User: The target is a bacterial HIT domain-containing protein: MTRSNPLFTPHKLNYAMGNRPDVDCILCAIGAGDKRVKNLSVFHNDRFIVSLNLYPYNPGHLLIFPIAHYVDIRELSSEEEKWLQRMQRLSLTVLDELYQPRGYNIGYNIGRTAGASIQHLHLHIVPRFGNEIGFLDVVSGTRVIVEDPGQTREQMKNTFARVVRQTQLQK

The starting minibinder is: MDYLIQIFDEKGSFDFVSDSPKVALDYIRNRGYEPDDSEAFDRYLKGDKSVDLGNFRVEIEEI

Expert: All structures and effects on binding described here come from a prediction model, not from laboratory tests.

User: What do the binder swaps V17->I, S18->I, R31->Q and E61->D do in the first trial?

Expert: The design ranks far worse, with no reliable placement on the target. In the parent sequence, V17 touches target F43, K157 and A161, while S18 hydrogen-bonds to target H44's backbone. Larger side chains may disrupt this strand's fit, though no swap is tested alone.

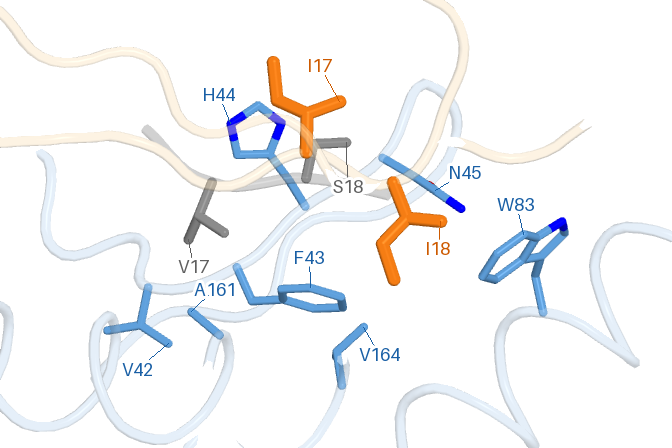
V17->I and S18->I near target F43, H44 and A161, with old side chains gray, new ones orange and target residues blue. Dashes in these pictures mark polar contacts in a single prediction; the description keeps to bonds found in a majority of the models.

User: What about M1->F, F14->N, S18->T and R31->N?

Expert: The calculation favors them, and this becomes the parent sequence. M1 had no steady contact, whereas F1 reaches target F43, W83, R86 and V164, a largely hydrophobic patch suited to an aromatic ring. N14 trades loop packing for added hydrogen bonds to target E154 and N158. T18 keeps serine's hydrogen bond, and N31 grazes target K35. The credit cannot be divided.

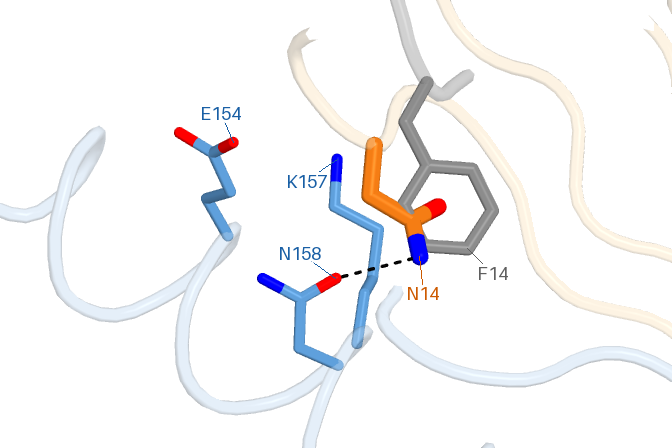
F14->N beside target E154, K157 and N158.

User: Next come S13->F, D15->V and V17->I.

Expert: These are strongly disfavored. F13 only brushes target E154, as serine did, and V15 retains the backbone bond to target K157. I17 still pairs with target H44 but loses target A161, hinting that its extra carbon fits poorly.

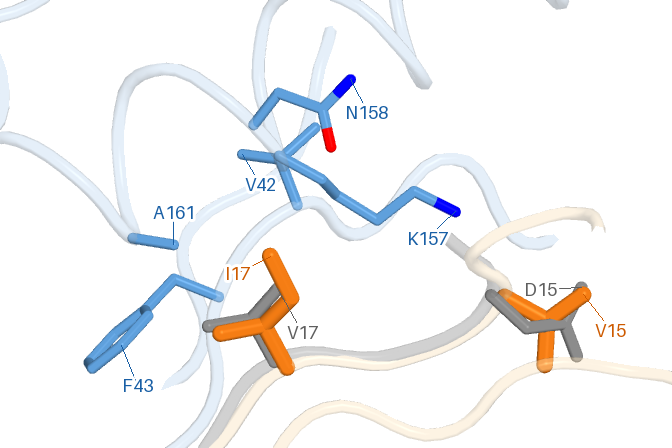
V17->I and D15->V near target F43, K157 and A161.

User: And L4->Y, N14->L and T18->P?

Expert: The ranking falls sharply, and no dependable complex emerges. Tyrosine may crowd the strand position where L4 meets target A161, V164 and R165. Proline lacks both T18's hydroxyl and the backbone NH used in strand pairing, and leucine cannot supply N14's side-chain hydrogen bonds.

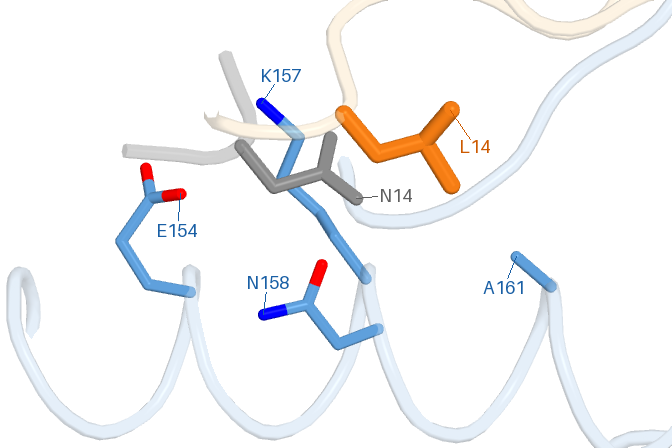
N14->L beside target E154, K157 and N158.

User: How do L4->H, D15->T and I63->L fare?

Expert: They rank far worse, with the binder's position uncertain. Histidine puts a polar ring where L4 lay against the target helix, a plausible cost. The parent's D15 bond to target K157 and I63 contact with target Q168 reveal little about the other swaps.

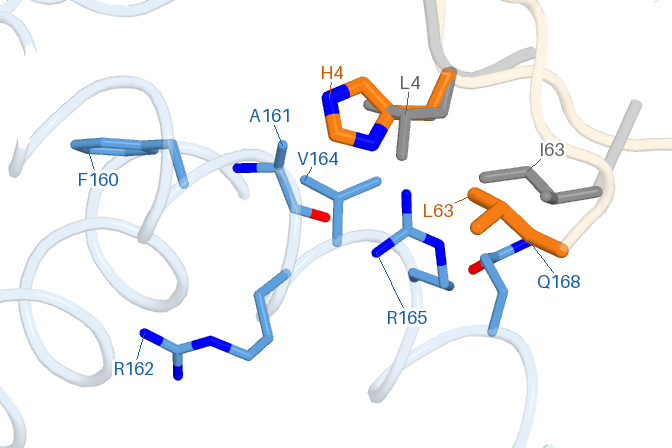
L4->H and I63->L overlaid on the parent's pose near target A161, V164 and Q168.

User: What happens with S13->K, I28->L and D36->E?

Expert: This design ranks better and becomes the parent sequence. S13 only grazed target E154, while the longer, positive K13 lies against that acidic residue. Positions 28 and 36 make no steady target contact before or after. Binder F1 also gains target M87, so lysine need not be the cause.

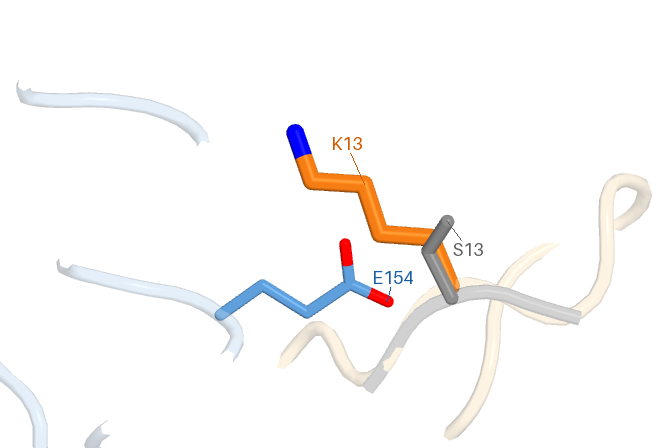
S13->K beside target E154.

User: Suppose the swaps are K22->R, L45->V and I63->L.

Expert: The ranking is essentially unchanged, so the parent stays. R22 turns a glancing contact with target D46 into a salt bridge, L63 still meets target Q168, and binder position 45 remains off the interface. Binder D19 loses its backbone bond to target H44, perhaps offsetting the bridge.

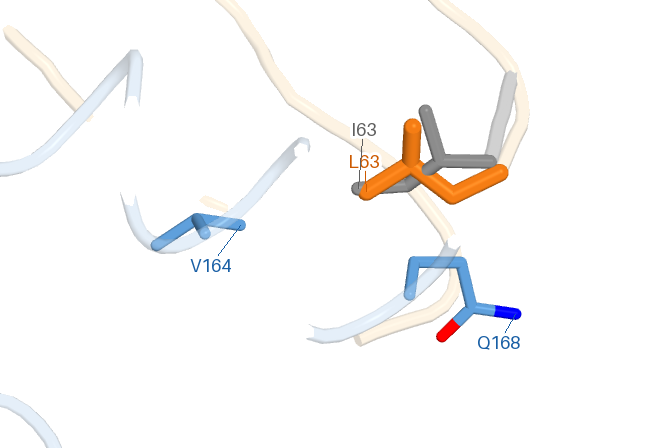
I63->L near target V164 and Q168.

User: What about K13->S, N14->L, E61->D and I63->L?

Expert: The calculation has no clear preference, and the parent is kept. S13 and L63 make only light contacts, L14 replaces the hydrogen bond to target N158 with packing, and D61 preserves the salt bridge to target R165. Neither K13 nor N14 therefore looks essential.

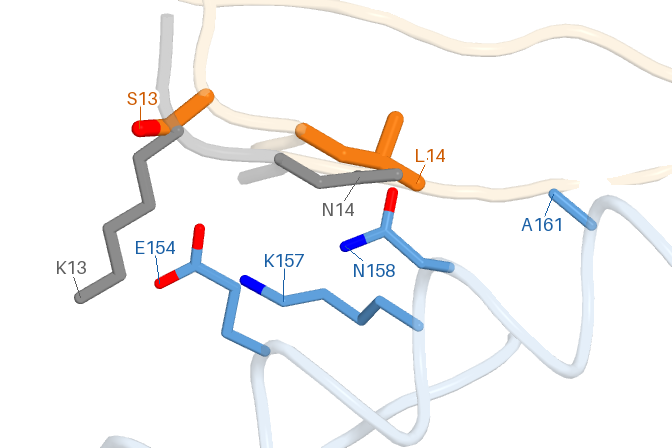
N14->L and K13->S near target E154, K157 and N158.

User: Then Q6->I, K13->R, N14->Y and V17->S?

Expert: The calculation strongly disfavors them and finds no convincing arrangement. Q6 had touched target A161, and positions 13 and 14 have tolerated change. That casts suspicion on S17, whose small polar side chain would cover target F43 and A161 less well than valine.

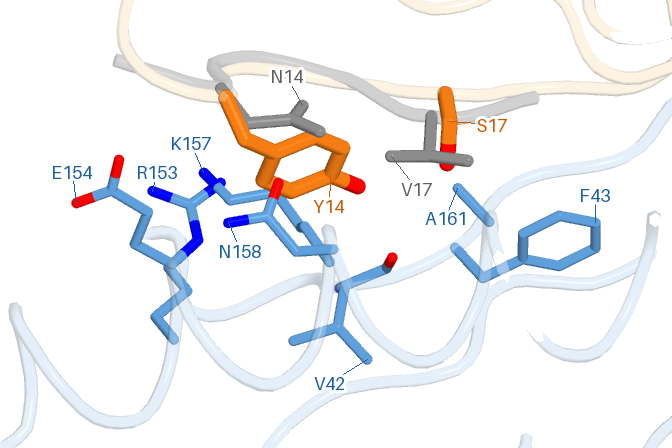
N14->Y and V17->S overlaid on the parent's pose near target F43, K157 and A161.

User: How about D19->N, V23->N and N30->D?

Expert: This variant ranks much worse. D19 contacted target F43 and N45 and paired with H44's backbone, but N19 merely skims them. N23 shifts from target H44 to N45 and D46, while position 30 stays peripheral. Lost pairing at the strand's end may outweigh the new contacts.

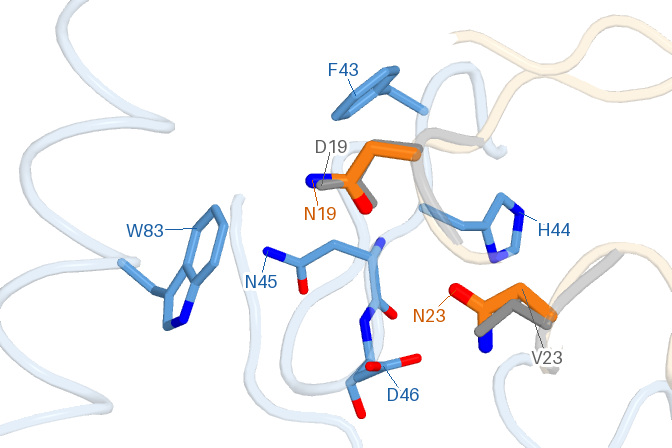
D19->N and V23->N near target F43, H44, N45 and D46.

User: What follows from F1->I, T18->H and I63->Y?

Expert: A far worse ranking, without a trustworthy binding mode. Isoleucine may not span target F43, W83 and M87 as F1 does, and histidine replaces the hydroxyl bonded to target H44. Tyrosine also adds bulk beside target Q168.

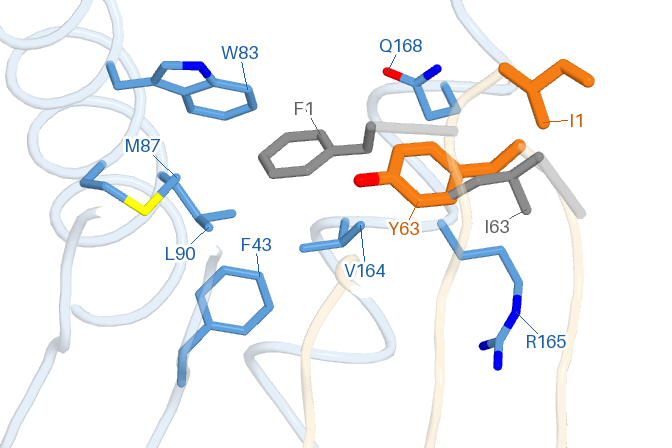
F1->I and I63->Y overlaid on the parent's pose near target F43, W83 and Q168.

User: And L4->K, F16->Y, V23->H and I63->A?

Expert: They are heavily disfavored, leaving the placement unresolved. K4 would bring positive charge near target R165, Y16 and H23 add polarity to the nonpolar contacts with target H44, and A63 has less reach toward target Q168. Any could contribute.

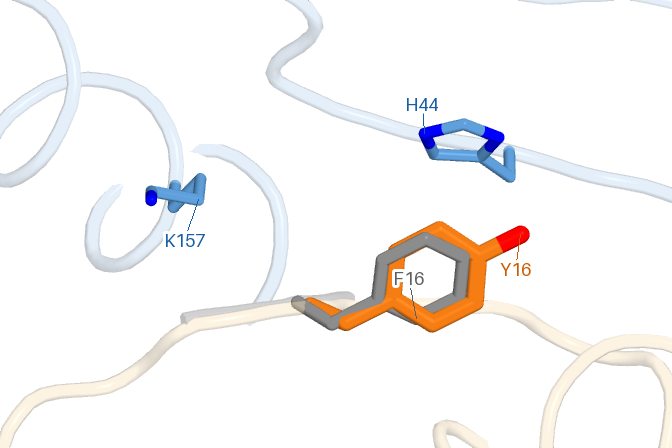
F16->Y overlaid on the parent's pose near target H44 and K157.

User: What if K22->R, E61->D and I63->L are combined?

Expert: The design ranks level with the parent, which stays. R22 again bridges to target D46, D61 keeps the bridge to target R165, and L63 meets target Q168. An extra salt bridge evidently does not guarantee stronger predicted binding.

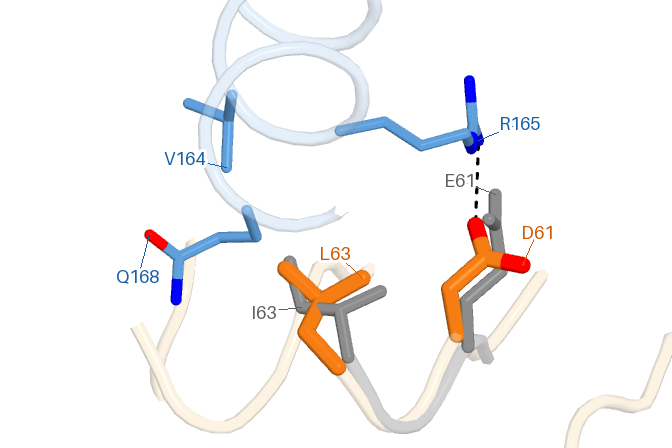
I63->L and E61->D near target V164, R165 and Q168.

User: How do V17->M, T18->F and E61->H turn out?

Expert: Far worse in the ranking, with no credible complex. Methionine and phenylalanine enlarge the residues that pair with target H44, probably crowding it. Histidine also removes the negative charge facing target R165.

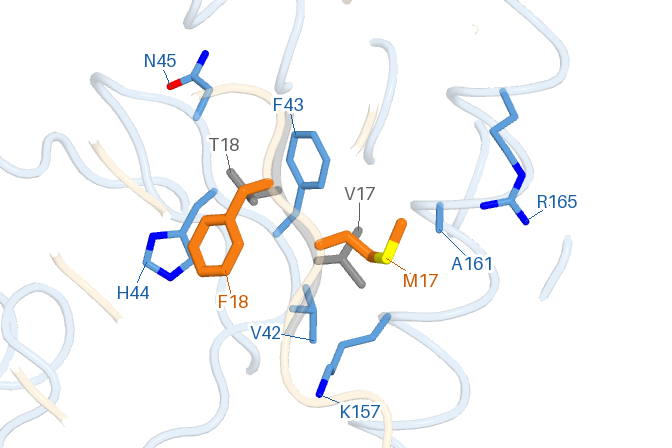
V17->M and T18->F near target F43, H44 and A161.

User: Consider F8->V, K13->N, S20->A and E61->Q.

Expert: These are strongly disfavored, and the binder has no settled position. A20 lacks the hydroxyl that bonded to target D46, and neutral Q61 cannot form a salt bridge with target R165. N13 shortens the side chain beside target E154. F8 had no steady target contact, so any effect there may involve the binder's fold.

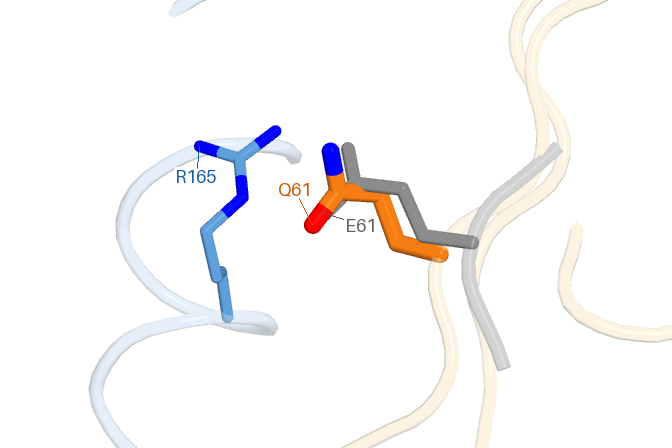
E61->Q overlaid on the parent's pose beside target R165.

User: What about F1->M, F16->V, D19->N and N30->H?

Expert: The design ranks far worse. M1 holds none of F1's contacts, V16 leaves target H44, and N19 again lacks the backbone bond to it. Position 30 stays marginal. Together, these losses suggest that both the aromatic anchor and the strand edge loosen.

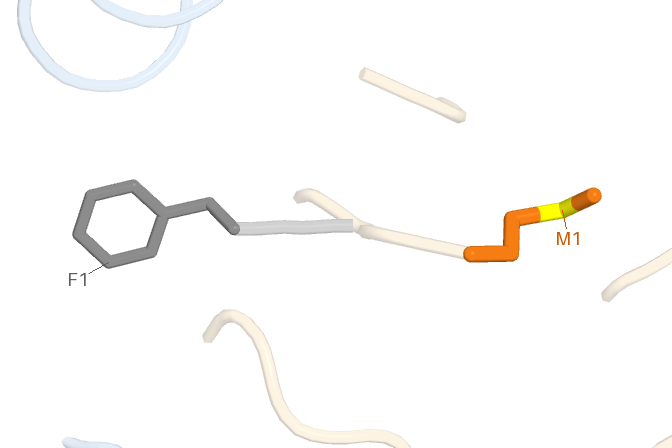
F1->M with the old binder laid onto the new pose, where no target residue is close enough to draw.

User: Which design is best overall, and what does this target want?

Expert: The best carries M1->F, S13->K, F14->N, S18->T, I28->L, R31->N and D36->E, and ranks far better than the start, with a confidently predicted interface: FDYLIQIFDEKGKNDFVTDSPKVALDYLRNNGYEPEDSEAFDRYLKGDKSVDLGNFRVEIEEI

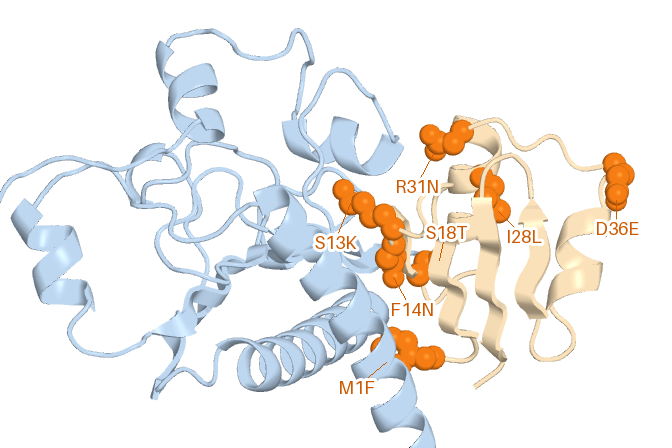
The final complex, with the target pale blue, the binder pale orange and side chains that differ from the start as orange spheres.

The predictions favor a binder strand paired with target H44, with compact valine at 17, a small hydroxyl side chain at 18 and aspartate at 19. Binder F16 and V23 rest against that histidine, and S20 bonds to target D46. They also favor aromatic F1 against target F43, W83, M87 and V164, leucine at 4 against the target helix, and an acid at 61 facing target R165. Binder positions 13, 14, 22 and 63 tolerate some variation.

The swaps to avoid appear to be those that enlarge 17 or 18, put polar or aromatic groups at 4, remove the ring at 1, or neutralize 19 or 61. Because swaps always come in groups, each of these preferences remains an inference.